The target is a Mor transcription activator domain-containing protein from Pseudomonadota, and the sequence here may be only one domain of it. Proteins of the Mor family switch on transcription, as the founding member does in bacteriophage Mu.

Target sequence: MGMRKHLTAAEAAVLDAVLPAGLTDEMRDVALCLYEALALEDSRAGQQQPAGDWLADLQRLARMAALQLQHLAREKGGRAIYLAKGVAMYLSARDRQMCDRFTGNNYRQLAAEFDLTEMRVRQIVDAWQREQFTRRQGLLPGLD

The site is built from helices. Its floor is mostly hydrophobic, with L34, L38, M64, L67, L72, L83, V87 and L91 among the exposed side chains. Around these lie polar and charged residues: E41, D57, R60, R63, Q68, H71, E75 and K76.

The binder is a 69-residue minibinder that lays two helices, joined by a loop, against this surface. Both the structures and the outcomes below are computed by a prediction model; no binding has been measured.

Starting binder sequence: SLLSEEDLPLYFQLFAEFALYFLKNGEMSDDNLEKMSREFLEVFFEMIDSGEPPNPPEIVREVKRRVNS

Predicted starting complex, target first:
Amino acid sequence: MGMRKHLTAAEAAVLDAVLPAGLTDEMRDVALCLYEALALEDSRAGQQQPAGDWLADLQRLARMAALQLQHLAREKGGRAIYLAKGVAMYLSARDRQMCDRFTGNNYRQLAAEFDLTEMRVRQIVDAWQREQFTRRQGLLPGLD
Amino acid sequence: SLLSEEDLPLYFQLFAEFALYFLKNGEMSDDNLEKMSREFLEVFFEMIDSGEPPNPPEIVREVKRRVNS
Repeated sequence: MGMRKHLTAAEAAVLDAVLPAGLTDEMRDVALCLYEALALEDSRAGQQQPAGDWLADLQRLARMAALQLQHLAREKGGRAIYLAKGVAMYLSARDRQMCDRFTGNNYRQLAAEFDLTEMRVRQIVDAWQREQFTRRQGLLPGLD
Repeated sequence: SLLSEEDLPLYFQLFAEFALYFLKNGEMSDDNLEKMSREFLEVFFEMIDSGEPPNPPEIVREVKRRVNS
């Protein structure tokens, strides 16, 4: 589906090479959203073999996104990371579209449709379900 | 209560403007990335905590001052 421009696997791998080991799925999601938001603004996005100045710029953007994640985690603890997960869902129209189509068990179908792993689909859907549950609890007595 | 869900879209908007400004102007170097990233977050929270509306040129100016001091 080509509704929204995406980074190539090679461009996304630049971020993976910079992220520290042991990050939670939620932290990785925030870093990816930051990185994609920046990288997709550049007309050079979409290269199968990024090289030269574009690769160098991707590496800088990836490091900047990873550093923001690290600072958010350090300065604000788990509360900041929880809020950042909500923003990751807000920032990704692809992920919202995927979650809208989740039927409760179609992980493999969504993984194939959106070119993601089943594990990544589970990560995204689980974050969305937690947000929906939180909103329903806040709305039980009086829905805005 | 320190950082509301309402503030997060503003944070990401300002971070993107900040990072793209420094990248486009050749001011984002390997040597200053960590300090720039830290100072952006500190300046952002200081503005939120003070109640003043964040302003992208002010954030850029203040981070430049702190990184270069």

Each round applies one or more substitutions to the parent sequence, meaning the best design so far, and compares the result with it.

## Round 1: positions 8, 19 and 34

Note: L8I, A19S and E34K together are expected to weaken the complex with the target. The parent sequence stays as it is. In the parent, binder L8 packs against target L83, A19 against L38, and E34, on the second helix, against L67. The variant is not placed reliably, so its own contacts cannot be read. E34K reverses a charge and may be the most disruptive of the three, but the round does not separate them.

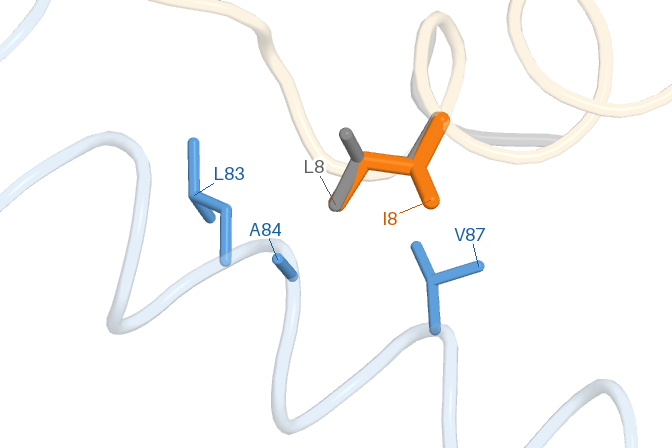
Close-up of L8I, with target residues L83, A84 and V87; the old side chain is gray, the new one orange and the target blue. Dashes in these pictures mark polar contacts in a single prediction; the description keeps to bonds found in a majority of the models.

## Round 2: positions 11, 12 and 19

The combined Y11N, F12M and A19F change hurts binding, according to the model, and the parent sequence is kept. Binder Y11 hydrogen-bonds to target Q68 and packs on L72, F12 sits against L34 and V87, and A19 touches L38. The model gives no dependable placement for the replacements. One plausible factor is that N11 is smaller and more polar than tyrosine beside L72, though the other two substitutions could matter as much.

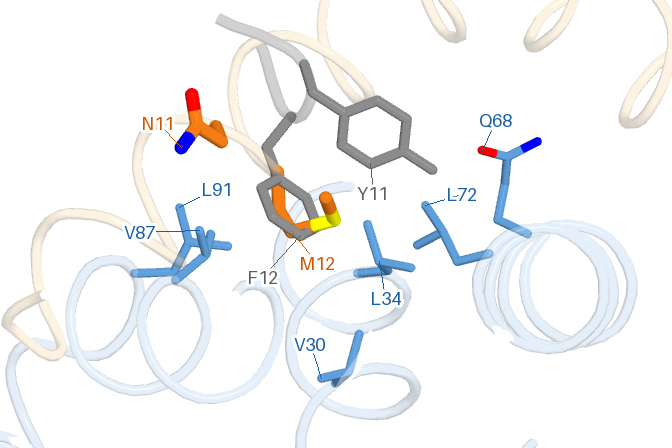
Close-up of Y11N and F12M, with target residues V30, L34, Q68, L72, V87 and L91.

## Round 3: positions 9, 11 and 16

With P9I, Y11L and A16R in place, the target is predicted to be engaged far better than by the parent sequence, and all three are carried forward. Binder I9 reaches target V87 as well as Y90, which P9 already touched. L11 gives up the hydrogen bond to Q68 and keeps only slight contact with Q68 and L72. R16 packs on A37, L38 and E41 and forms a salt bridge with E41, despite having R120 nearby. F40 and L41 gain packing on Q68, while F15 loses L34, A19 loses L38, and the S37 backbone loses its hydrogen bond to Q68. The longer, polar side chain at 16 probably contributes, but the gain belongs to the set.

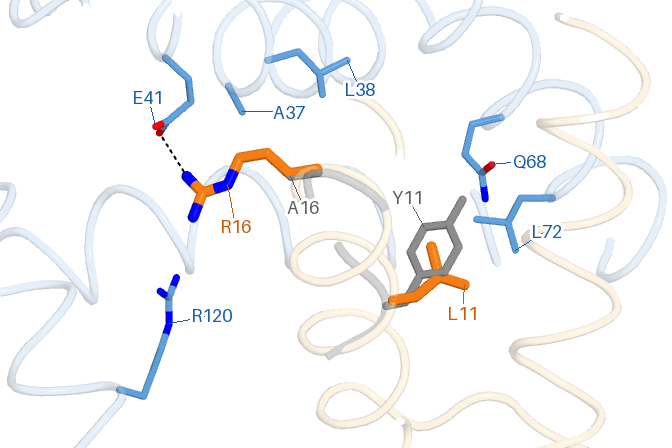
Close-up of A16R and Y11L, with target residues A37, L38, E41, Q68, L72 and R120.

## Round 4: position 12

There is reason to expect that F12L makes binding to the target much weaker, so the parent sequence keeps F12. That phenylalanine, on the first helix, packs on target L34, L72, A84 and V87. L12 keeps L34 and V87, loses L72 and A84, and picks up L91. Elsewhere, A19 regains L38 and S37 loses M64. Leucine is smaller and has no aromatic ring, so it likely fills this hydrophobic patch less completely.

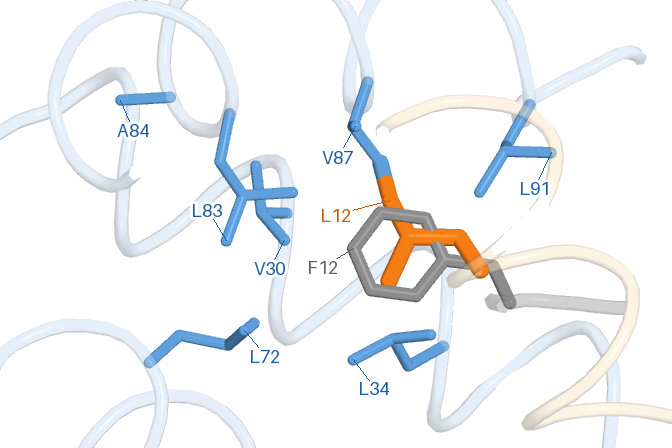
Close-up of F12L, with target residues V30, L34, L72, L83, A84, V87 and L91.

## Round 5: positions 15 and 41

Note: F15I and L41I together are expected to weaken the complex with the target severely, and neither is kept. Binder F15 packs on target M64, A65 and Q68; L41, on the second helix, packs on Q68, H71 and L72. The variant's position is too uncertain to describe. F15I removes an aromatic ring, whereas L41I changes only the shape of the side chain, so the loss of the ring is the likelier cause, though this pair cannot prove it.

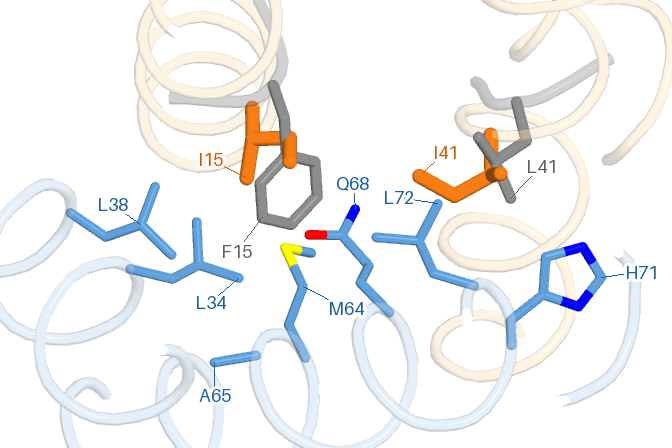
Close-up of F15I and L41I, with target residues L34, L38, M64, A65, Q68, H71 and L72.

## Round 6: position 30

The D30W change badly hurts binding in the model's estimate, and D30 is retained. This loop residue forms salt bridges with target R60 and R63. Tryptophan is large and uncharged, and the model does not settle on a pose for it. Losing a negative charge beside two arginines is a reasonable explanation.

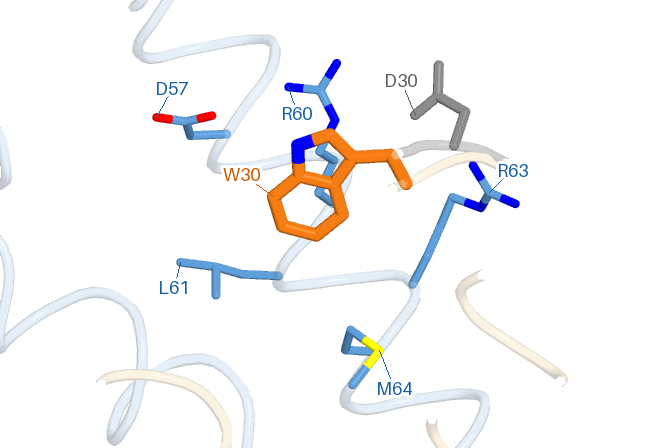
Close-up of D30W, with target residues D57, R60, L61, R63 and M64.

## Round 7: positions 9 and 40

With I9M and F40Y in place, the target is predicted to be engaged far worse than by the parent sequence, which remains unchanged. Binder I9 packs on target V87 and Y90, and F40 packs on Q68. Both substitutions are fairly conservative, and the new side chains are not confidently located. The contacts do not explain so large a drop.

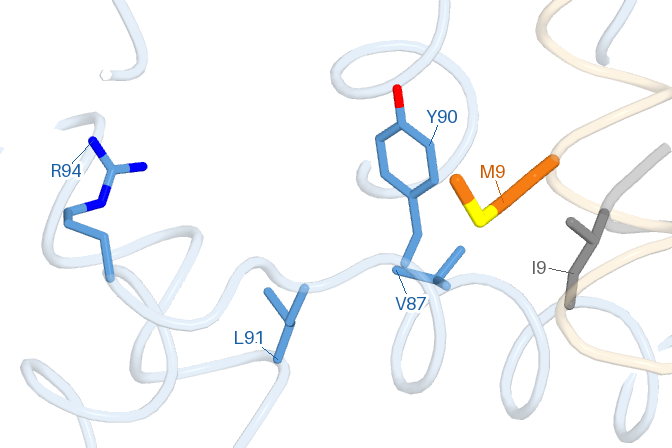
Close-up of I9M, with target residues V87, Y90, L91 and R94.

## Round 8: positions 16, 33 and 40

There is reason to expect that R16K, L33Q and F40L together make binding to the target much weaker; none is adopted. In the parent, R16 packs on target A37, L38 and E41 and pairs with E41's charge, L33 packs on R60, R63 and M64, and F40 packs on Q68. No trustworthy pose shows what replaces these contacts. K16 keeps the positive charge, so the polar Q33 beside M64 or the lost ring at 40 may weigh more, but the round cannot say which.

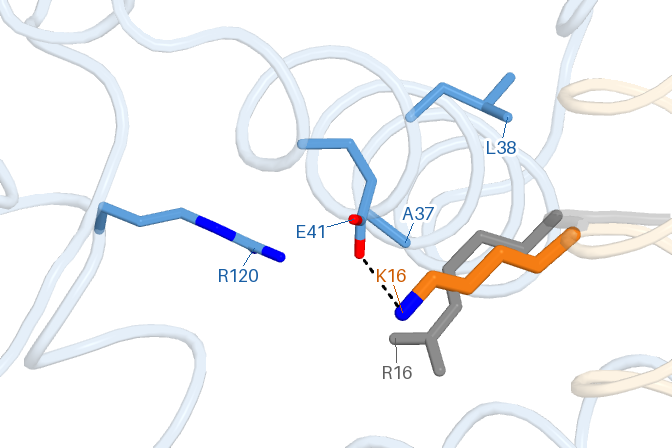
Close-up of R16K, with target residues A37, L38, E41 and R120.

## Round 9: positions 15 and 37

Note: F15L and S37Q together are expected to weaken the complex with the target greatly, and the parent sequence stands. Binder F15 covers target M64, A65 and Q68. S37 packs on M64 and L67, and its side chain hydrogen-bonds to both the backbone and the side chain of Q68. The variant's contacts are left unresolved. Q37 is much bulkier than serine and may crowd this close contact, while L15 lacks the ring; the two effects are not separated.

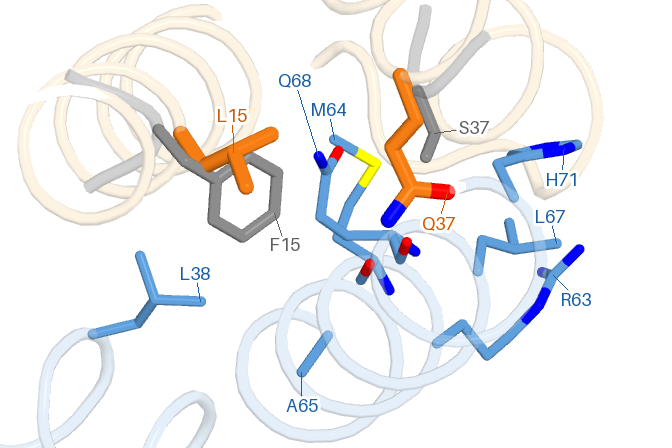
Close-up of S37Q and F15L, with target residues L38, R63, M64, A65, L67, Q68 and H71.

## Round 10: positions 16 and 19

The paired R16M and A19M change strongly hurts binding, the model predicts, and is set aside. Binder R16 packs on target A37, L38 and E41 with a salt bridge to E41, while A19 makes only slight contact with L38. The model offers no firm position for either methionine. M16 can neither pair with a charge nor hydrogen-bond through its side chain, which may be costly here, but M19 is changed at the same time.

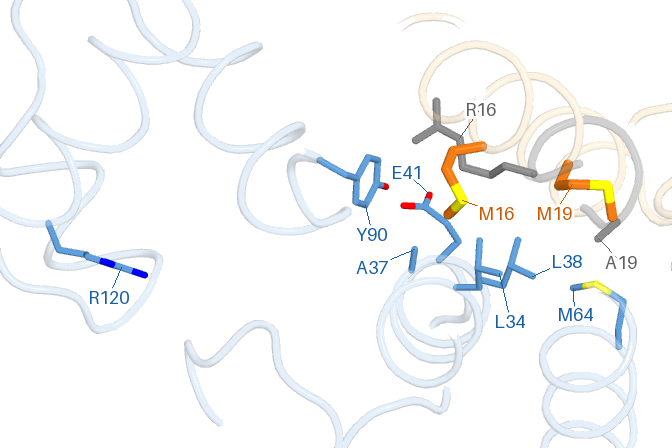
Close-up of R16M and A19M, with target residues L34, A37, L38, E41, M64, Y90 and R120.

## Round 11: position 15

With F15V in place, the target is predicted to be engaged far worse than by the parent sequence, and F15 stays. The phenylalanine packs on target M64, A65 and Q68; valine's placement is unreliable. As this is the only substitution, the loss can be assigned to position 15. Valine is much smaller and has no ring, so it probably leaves part of this surface uncovered.

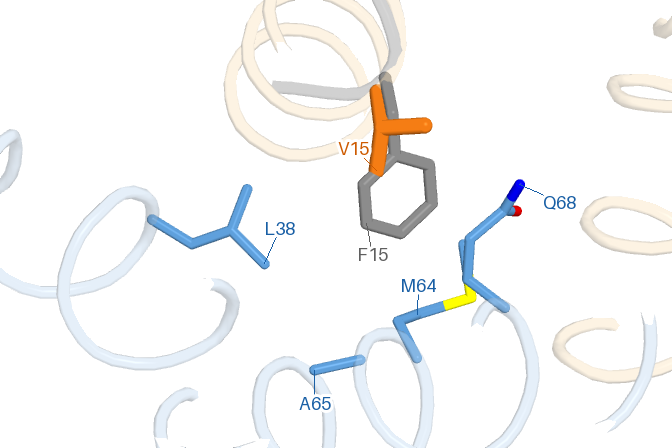
Close-up of F15V, with target residues L38, M64, A65 and Q68.

## Round 12: positions 9, 33 and 38

There is reason to expect that I9T, L33E and R38L together make binding to the target much weaker, and the parent sequence is unchanged. Binder I9 packs on target V87 and Y90, L33 on R60, R63 and M64, and R38 on H71. What the new side chains touch remains unclear. T9 and E33 both put polarity where a hydrophobic side chain had been, a possible cause that the round does not isolate.

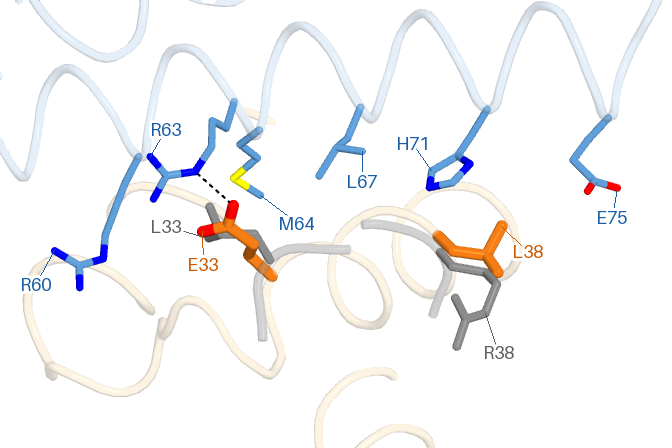
Close-up of L33E and R38L, with target residues R60, R63, M64, L67, H71 and E75.

## Round 13: position 33

Note: L33M is expected to strengthen the complex with the target, and M33 joins the parent sequence. Both side chains are hydrophobic, and both pack on target R60, R63 and M64. Elsewhere, binder L23 gains packing on R60, while D30 loses its salt bridge with R60. These small, opposing shifts do not clearly account for the improvement.

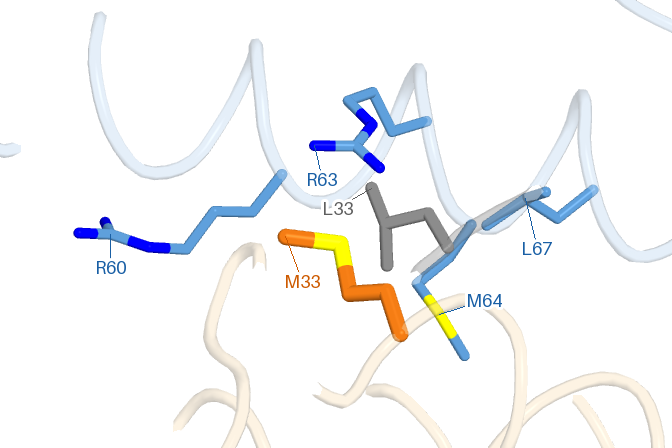
Close-up of L33M, with target residues R60, R63, M64 and L67.

## Round 14: positions 28 and 40

The paired M28E and F40Y change greatly hurts binding, as modelled, and is not carried forward. Loop residue M28 packs on target R60 and M64; E28 only grazes R60. Y40 keeps the packing on Q68 and adds a hydrogen bond to it. The whole binder shifts: R16 loses A37, L20 loses E41 and L23 loses R60, while F22 gains M64. The polar E28 probably suits M64 poorly, though Y40 may share the blame.

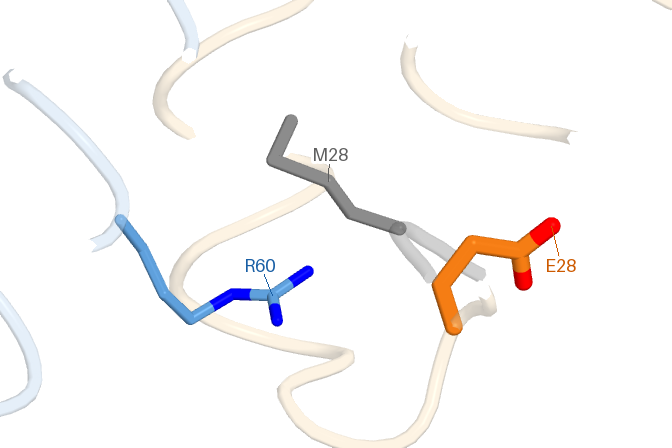
Close-up of M28E, with target residue R60.

## Round 15: positions 13, 18 and 20

With Q13I, F18L and L20H in place, the target is predicted to be engaged far worse than by the parent sequence, so all three are dropped. Q13 has no steady contact, and I13 only brushes target L91. F18 loses a slight touch on M64. L20 packs on L38 and E41, whereas H20's side chain hydrogen-bonds to the backbone of L38. The pose moves, with I9 gaining Y90 and A19 gaining M64, but R16 losing A37 and S37 losing L67. Replacing hydrophobic L20 with a polar residue is a likely contributor, not an isolated one.

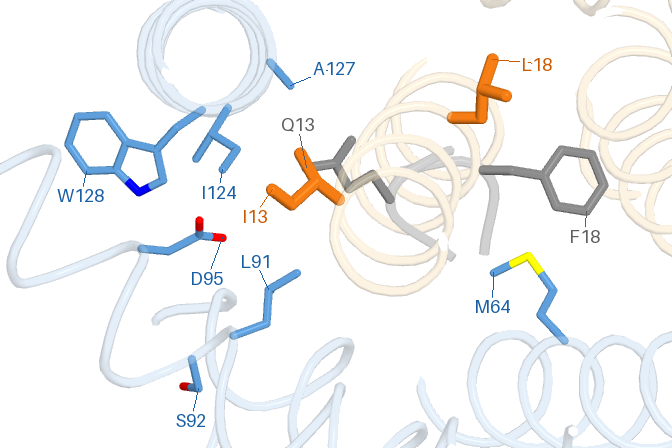
Close-up of Q13I and F18L, with target residues M64, L91, S92, D95, I124, A127 and W128.

## Round 16: positions 16 and 19

There is reason to expect that R16Q and A19T together make binding to the target stronger, and both enter the parent sequence. Q16 gives up the salt bridge with target E41, but its side chain hydrogen-bonds to the backbone of A37 and still packs on A37 and L38. T19 packs on L38 and M64, where A19 barely reached L38. I9 gains Y90, and the D30 backbone hydrogen-bonds to R63. The added contact from T19 may help, but the pair is not separated.

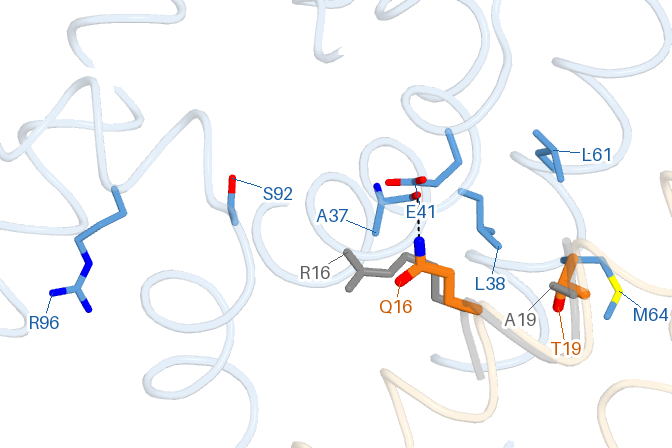
Close-up of R16Q and A19T, with target residues A37, L38, E41, L61, M64, S92 and R96.

## The final design

The best design overall is the parent sequence after round 16. It carries P9I, Y11L, A16Q, A19T and L33M relative to the start, and is predicted to bind far better than the start.

Final binder sequence: SLLSEEDLILLFQLFQEFTLYFLKNGEMSDDNMEKMSREFLEVFFEMIDSGEPPNPPEIVREVKRRVNS

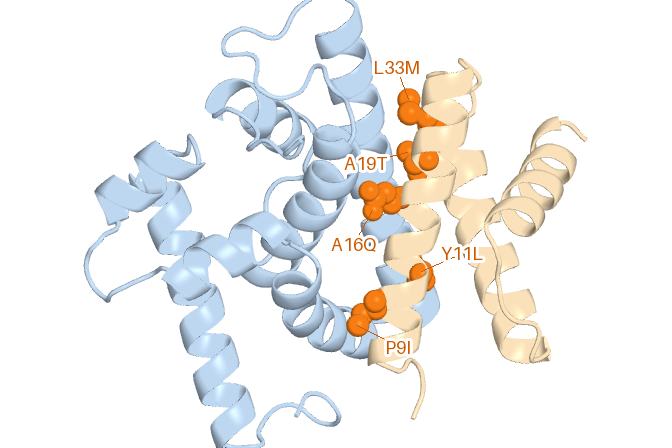
The whole final complex, with the target pale blue, the binder pale orange and the side chains that differ from the start shown as orange spheres.

## What this target wants from a binder

The predictions favor a first helix that presents large hydrophobic side chains to the target's hydrophobic floor. Position 12 wants phenylalanine, since leucine alone is much worse, and so does position 15, where valine alone is much worse; the other replacements tried at both positions also fail, though in combinations. Isoleucine at 9 and leucine at 20 fit the same pattern, with less certainty.

Position 16, beside A37, L38 and E41, appears to suit a long side chain that can hydrogen-bond. Arginine and then glutamine appear in improved designs, while lysine and methionine appear only in failed combinations. Threonine at 19 is favored only as glutamine's partner.

In the loop, D30 should stay: tryptophan alone is strongly disfavored near R60 and R63, although the final model shows a backbone hydrogen bond there rather than a salt bridge. M28 is best left hydrophobic, with less certainty.

On the second helix, methionine at 33 is favored on its own evidence. S37, small and hydrogen-bonded to Q68, and F40, packed on Q68, are best kept, though their replacements were tested only alongside others. The main things to avoid are shrinking the phenylalanines at 12 and 15, replacing D30 with a bulky uncharged residue and, more tentatively, putting polar groups where the binder meets M64, V87 or L38 through hydrophobic side chains.